# Reading a minibinder's interface with an ArsR-type protein

The target was a bacterial protein containing an ArsR-type helix-turn-helix domain. Its binding site lay mostly toward the C-terminal end of the sequence shown, across two helical stretches and the loop between them.

Target sequence: MDEMYIDALKALSDPTRLRLFWLVVDAGQRINVAEAMDVIGDTQYNVSRNLKMLHKAGLLTLEKKGKWVYYTLKEQSAPHCQALVNSVKFLPKETFSDVSTRCMMRLSMRVNGECVVGANSEQWLAALEAE

Starting minibinder, 74 residues: QMFEDLSPEQKREVYKTRVRNLARNYAKLTDERNKRMLRKAIKYFSKHLTREQVVKILREEGIFVTEEVLKQFM

Predicted structure:
Amino acid sequence: MDEMYIDALKALSDPTRLRLFWLVVDAGQRINVAEAMDVIGDTQYNVSRNLKMLHKAGLLTLEKKGKWVYYTLKEQSAPHCQALVNSVKFLPKETFSDVSTRCMMRLSMRVNGECVVGANSEQWLAALEAE
Amino acid sequence: QMFEDLSPEQKREVYKTRVRNLARNYAKLTDERNKRMLRKAIKYFSKHLTREQVVKILREEGIFVTEEVLKQFM
């Protein structure tokens, strides 16, 4: 049994890590820690730790650009990782629709594809609370 | 360069880009709850734009704009 397969399943067996993995899959592009914090609504400690666990399990790759740490799906990942990506894509659309919509909102705040707003900004919080 | 370091004119262009990006995503959605969330975000960022600017952006992204529709976005 490939130990990597068990590691990937363990990494996805947590609700928060599953939401974060789904976020990266649905986004279809790199997401940094600050953006993920805003989308998920969780602390830097929890988000960073869980993204790092997904990276160690071979599901995500990371890249540092300036002050930001970005995560994306690992290109040319092992076949079992590719299968897990596909399985997440088949989850009912409403399962994480709040995450998907918040991601659209958060990424709309980029300029030329670059993050220019830190986590928990007044702009972000106000946009979320708009009625 | 961080958003807070931008000039007022640069910030206005960023707000236009945000409204455009949100409108593009709004046009693709079918779920009313998610559409409402994006409308609220568009409405919030549109406070920094003129009525004419918002109407132009919405139309360019394929949203049919009447007076009733516009009230939902600004």

One target helix presented T101, M104, M105, S108 and M109, the loop offered V111, V116 and V117, and the next helix carried Q123, A126 and A127. The binder met this largely nonpolar surface with its N-terminal loop and its first two helices.

Every structure and binding outcome here came from computation rather than experiment. Each mutant was made from the best design so far, the incumbent, and compared with it.

## Helix 2 and the N-terminal loop

The substitution L38->G scored far below the starting design. From binder helix 2, L38 had rested against target T101 and M105, and with glycine there the complex could not be modelled reliably. Glycine removes the side chain and makes a helix more flexible, so either effect could have been responsible.

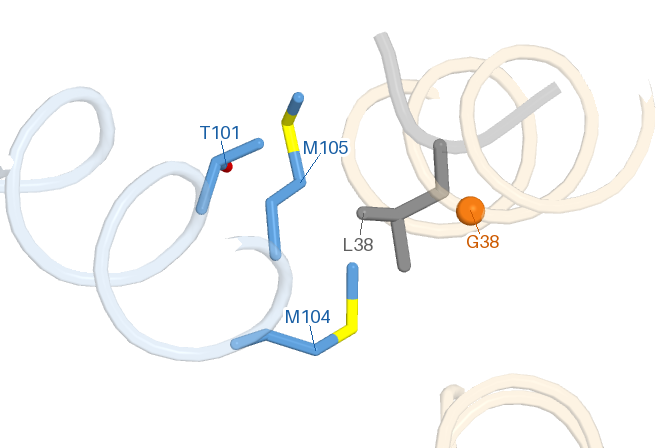
Binder L38->G beside target T101, M104 and M105, with the old side chain in gray, the new residue in orange and the target's residues in blue. Each close-up shows one of several predicted models, with close polar atoms joined by dashes; the text follows the consensus of the predictions, so the two can differ.

With F3->M and V14->I together, predicted affinity decreased sharply. Binder F3 had made a backbone-to-backbone hydrogen bond with target V116 and leaned on Q123, whereas methionine only grazed Q123. In helix 1, isoleucine failed to keep V14's contact with target V111, and binder M2 also came away from target W68 and V117. The N-terminal loop seemed to have loosened, though neither substitution could be blamed alone.

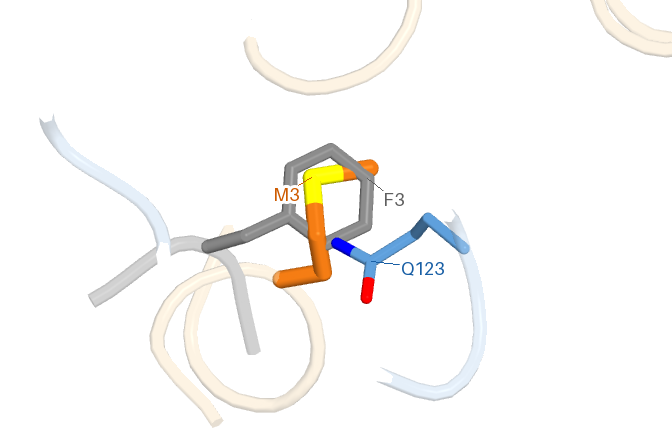
Binder F3->M near target Q123, with the old binder laid onto the new pose.

F45->V made the modelled interface deteriorate badly. The phenylalanine had reached from helix 2 to target A127, while valine found no lasting contact. New contacts appeared at binder N21 and M37, but L22 lost target M105, and N34 and L38 stopped packing against target T101. Valine was probably too short to support this end of the helix.

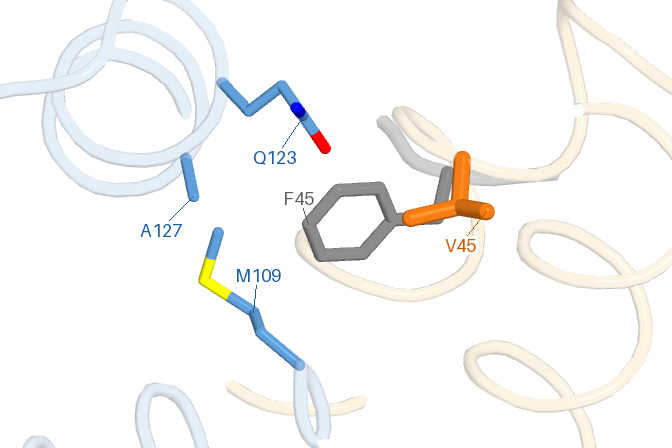
Binder F45->V with target M109, Q123 and A127.

N34->A increased predicted affinity, and this mutant became the incumbent. Near the start of helix 2, the asparagine had both touched target T101 and hydrogen-bonded to it. Alanine kept the packing without the bond, and binder L38 lost its own contact with T101. These losses did not explain the gain, which may have come from alanine's strong preference for helices or from the easier fit of a small side chain.

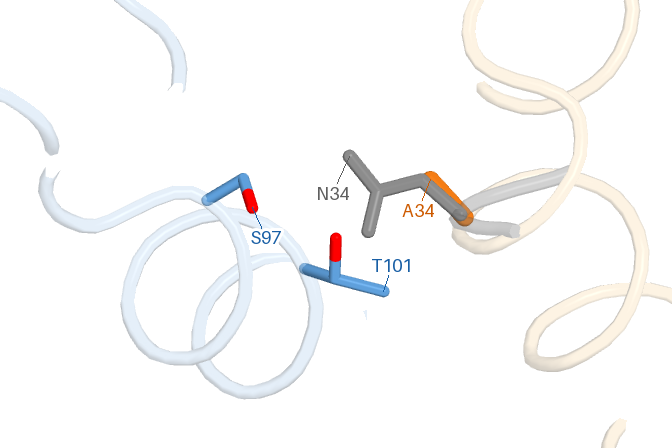
Binder N34->A with target S97 and T101.

Combining K40->L with Y44->F gave a mutant that scored far below the new incumbent. Binder K40 had lain against target A130 and E131, and Y44 against target A126 and A127. The pair removed a positive charge and a hydroxyl group from helix 2, but no dependable binding arrangement emerged to show which mattered more.

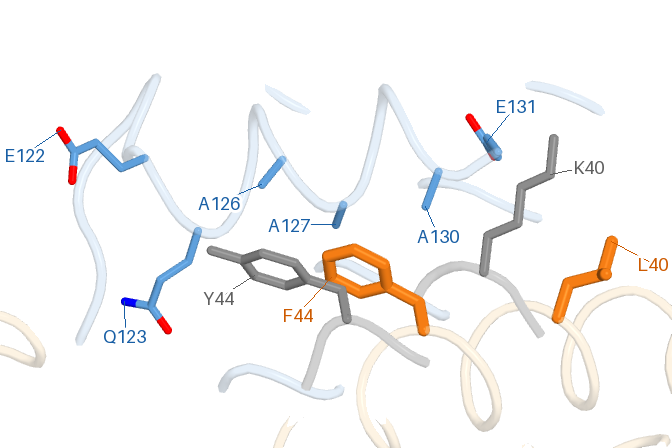
Binder Y44->F and K40->L with target E122, Q123, A126, A127, A130 and E131.

## Helix 1 and the loop after it

Predicted affinity decreased steeply with R18->K. Binder R18 had packed against target M109 and hydrogen-bonded to Q123, and the lysine mutant could not be placed on the target with confidence. Since lysine kept the positive charge, the position probably depended on something else, such as arginine's reach or its broad, flat, hydrogen-bonding tip.

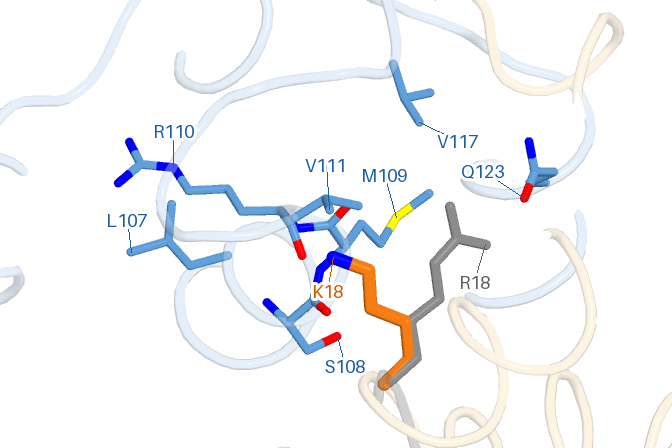
Binder R18->K, laid onto the earlier design's pose, among target residues including M109, V117 and Q123.

The modelled interface also deteriorated greatly with L29->Y. In the loop after helix 1, both leucine and tyrosine touched target M104, but in the mutant binder L38 lost target M105. The bulkier ring may have nudged helix 2 out of position while preserving the local contact.

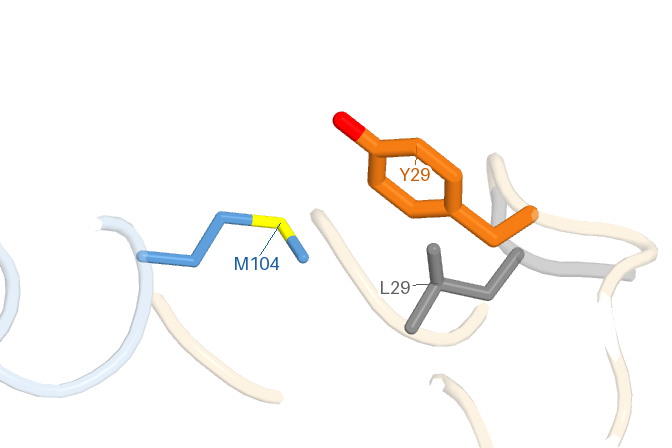
Binder L29->Y next to target M104.

## The face of helix 2 and the N-terminus

K40->L on its own scored far below the incumbent. Leucine still met target A130 but no longer E131, and binder L38 again lost target M105. This substitution was therefore damaging even without Y44->F. A plausible reason was that lysine's positive charge suited the target's acidic C-terminal end, which leucine could not complement.

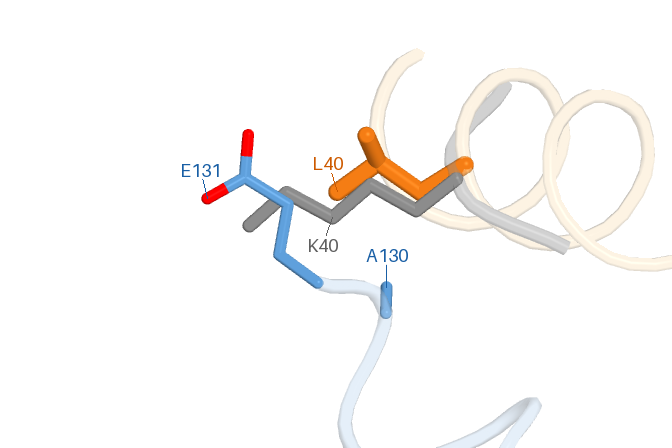
Binder K40->L with target A130 and E131.

Pairing F3->S with L38->I caused a large decrease in predicted affinity. Binder F3 had engaged target V116 and Q123, and L38 had touched target M105, but the mutant yielded no trustworthy model of the complex. Serine removed an aromatic ring and isoleucine moved a side-chain branch closer to the backbone, and their effects could not be separated here.

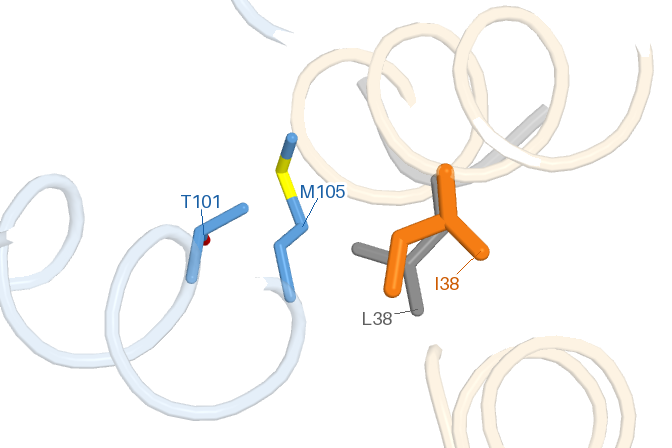
Binder L38->I with target T101 and M105.

With L38->V and Y44->A, the modelled interface improved, and both joined N34->A in the incumbent. Valine contacted target M104 where leucine had contacted M105, while alanine kept target A126 and gave up A127. Elsewhere, binder R33 formed a salt bridge with target D98, binder M37 settled against that same aspartate, and binder F3 gained packing on target V116.

The smaller side chains may have let helix 2 reseat itself, though neither could take sole credit. Binder K40 also lost target E131, so the loss of that direct contact was unlikely to be the whole explanation for K40->L.

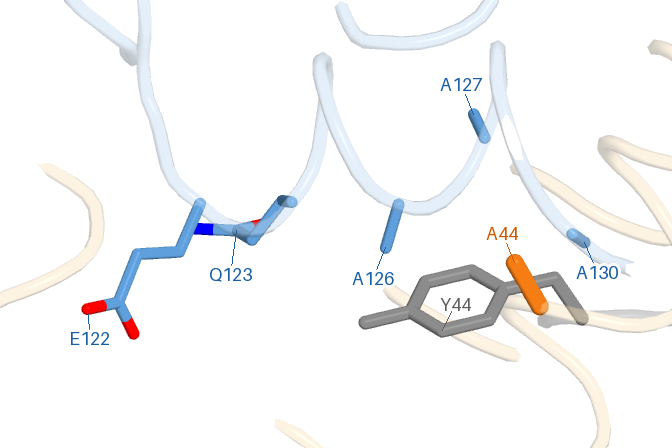
Binder Y44->A with target E122, Q123, A126, A127 and A130.

Q1->M with Q53->E left predicted affinity about the same, so the incumbent stayed. Methionine rested on target V116, which Q1 had only brushed, and position 53 in helix 3 had no stable target contact in either form. Meanwhile, binder N21 lost its packing on target S108 and its hydrogen bond to that residue's backbone, perhaps offsetting the new contact.

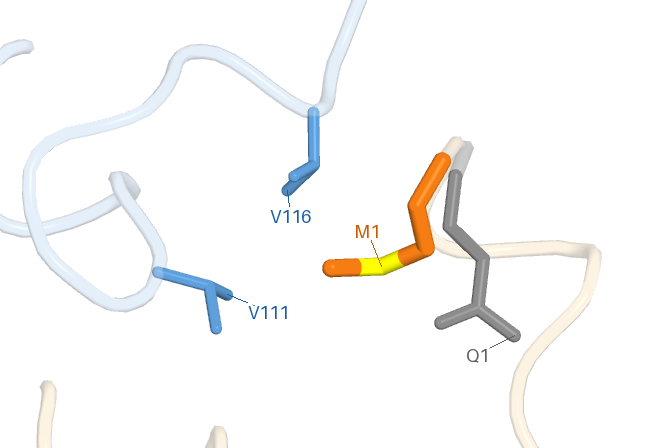
Binder Q1->M with target V111 and V116.

## Along the target's methionine-rich helix

R33->N scored level with the incumbent and was not kept. The short, neutral asparagine gave up the salt bridge to target D98 and found no other partner. Binder M37 also left D98, and A41 left target A127. The salt bridge apparently contributed little, as is common when water competes for charged groups.

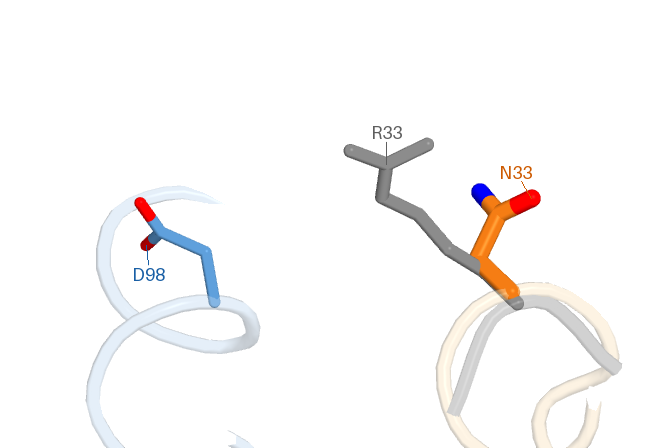
Binder R33->N near target D98.

Predicted affinity was essentially unchanged by R33->K, which was also set aside. Lysine preserved the salt bridge, binder M37 shifted from target D98 to R102, and binder N21 lost its hydrogen bond to target S108. With arginine, lysine and asparagine all faring alike, position 33 looked permissive.

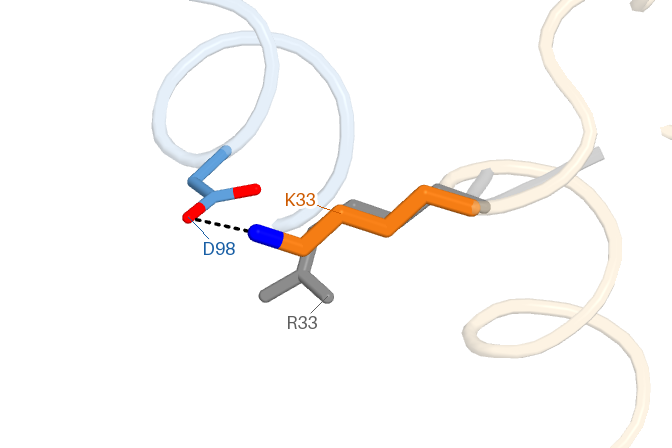
Binder R33->K near target D98.

The modelled interface neither improved nor deteriorated appreciably with N25->L and V38->I, and neither was carried forward. Leucine touched target M104 as asparagine had, while isoleucine traded valine's contact with M104 for target T101 and M105. Binder N21 lost its hold on target S108, and A41 lost target A127. Isoleucine was thus tolerated at 38 in this setting, hinting that F3->S had been the costlier half of the earlier pair.

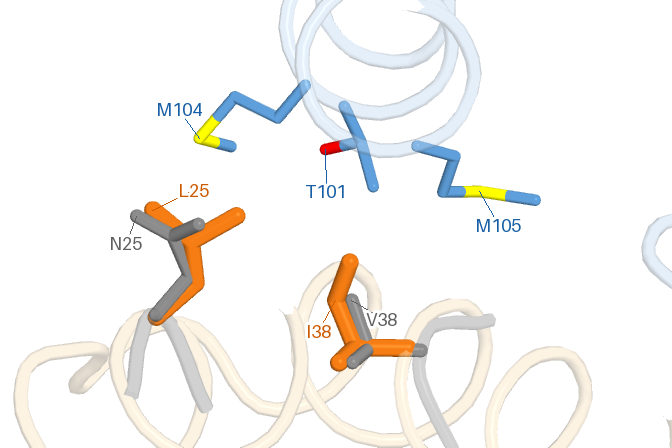
Binder V38->I and N25->L with target T101, M104 and M105.

L22->A decreased predicted affinity by a wide margin. From helix 1, the leucine had nestled against target M105 and S108, and with alanine the binder had no convincing placement. A methyl group probably could not fill the space that leucine had occupied against the target helix.

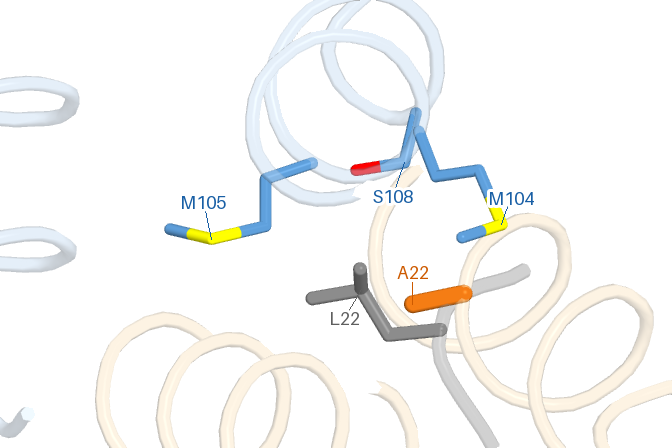
Binder L22->A with target M104, M105 and S108.

## The target's loop and its flanking helices

The mutant carrying M2->N and F45->Y scored far below the incumbent. Binder M2 had covered target W68, V116 and V117, whereas asparagine scarcely reached V116, and neighbouring F3 lost both its hydrogen bond and its packing with V116. In the incumbent, binder F45 touched target M109, Q123 and A127, but tyrosine retained only A127. Both substitutions added polarity against mostly nonpolar surfaces, and either could have driven the result.

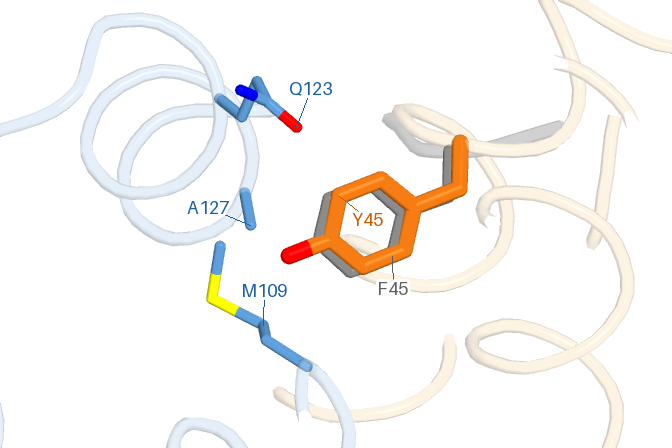
Binder F45->Y with target M109, Q123 and A127.

With A34->S, predicted affinity held steady, and alanine remained in place. Serine kept the packing on target T101 and restored a hydrogen bond to it, while binder N21 lost target S108 and M37 lost target D98. Taken with N34->A, this suggested that small size mattered more here than hydrogen bonding.

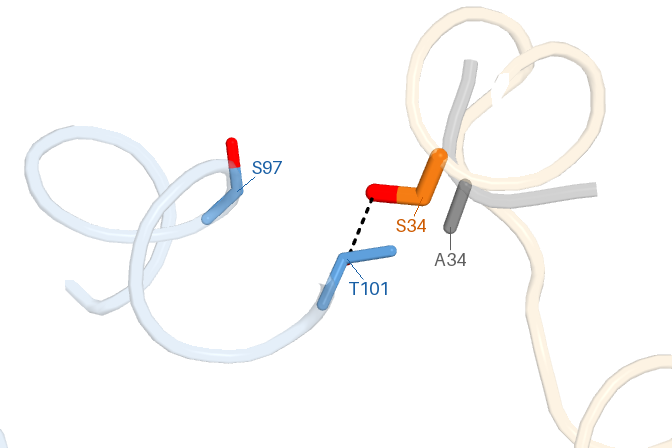
Binder A34->S with target S97 and T101.

R18->W scored above the incumbent and replaced it. Arginine had packed against target M109 and hydrogen-bonded to Q123. Tryptophan instead bonded to the backbone of M109 and spread across M109, V117 and Q123. Around it, binder F3 gained target V117, Y15 gained target Q123, and N25 formed a hydrogen bond to target S108. Like arginine, and unlike lysine, tryptophan carries a hydrogen-bond donor on a flat group, and its larger nonpolar face probably suited this patch better.

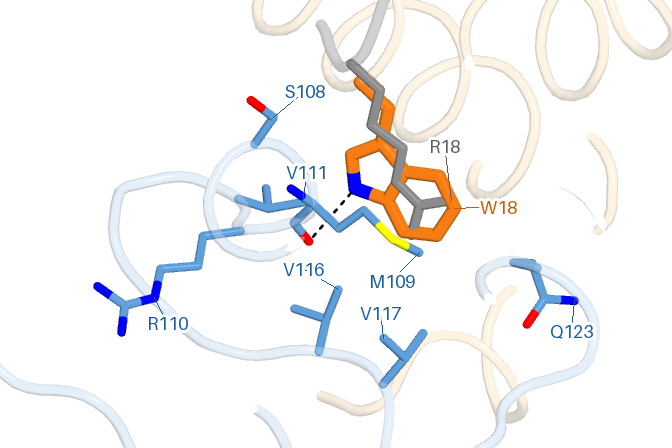
Binder R18->W among target residues including S108, M109, V117 and Q123.

## The whole interface

The best design overall carried R18->W, N34->A, L38->V and Y44->A. It scored far above the start, and its interface was predicted with confidence.

Final sequence: QMFEDLSPEQKREVYKTWVRNLARNYAKLTDERAKRMVRKAIKAFSKHLTREQVVKILREEGIFVTEEVLKQFM

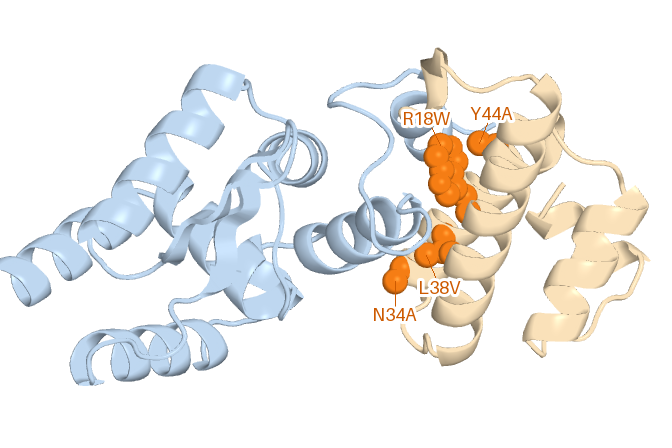
The final complex, with the target in pale blue, the binder in pale orange and the side chains that differ from the start as orange spheres.

The predictions favored large hydrophobic side chains around the target's valine-rich loop and the helices beside it. Binder M2 lay on target W68, V116 and V117, and F3 added a ring and a backbone hydrogen bond to V116, although both were only ever changed alongside other substitutions. Single substitutions gave firmer support to tryptophan at 18 between target M109, V117 and Q123, leucine at 22 against target M105 and S108, and phenylalanine at 45 near target A127.

Along helix 2, the predictions preferred a small residue at 34 facing target T101, a branched aliphatic residue at 38 by target M104 and M105, and lysine over leucine at 40. Alanine at 44 was favored in combination with valine at 38, while the salt bridge from 33 appeared optional.

The changes to avoid, by the same predictions, were cutting back L22 or F45, placing glycine at 38, lysine at 18 or tyrosine at 29, and probably making positions 2 and 3 polar. Overall, predicted affinity seemed to depend more on well-fitted nonpolar packing than on an extra hydrogen bond or salt bridge.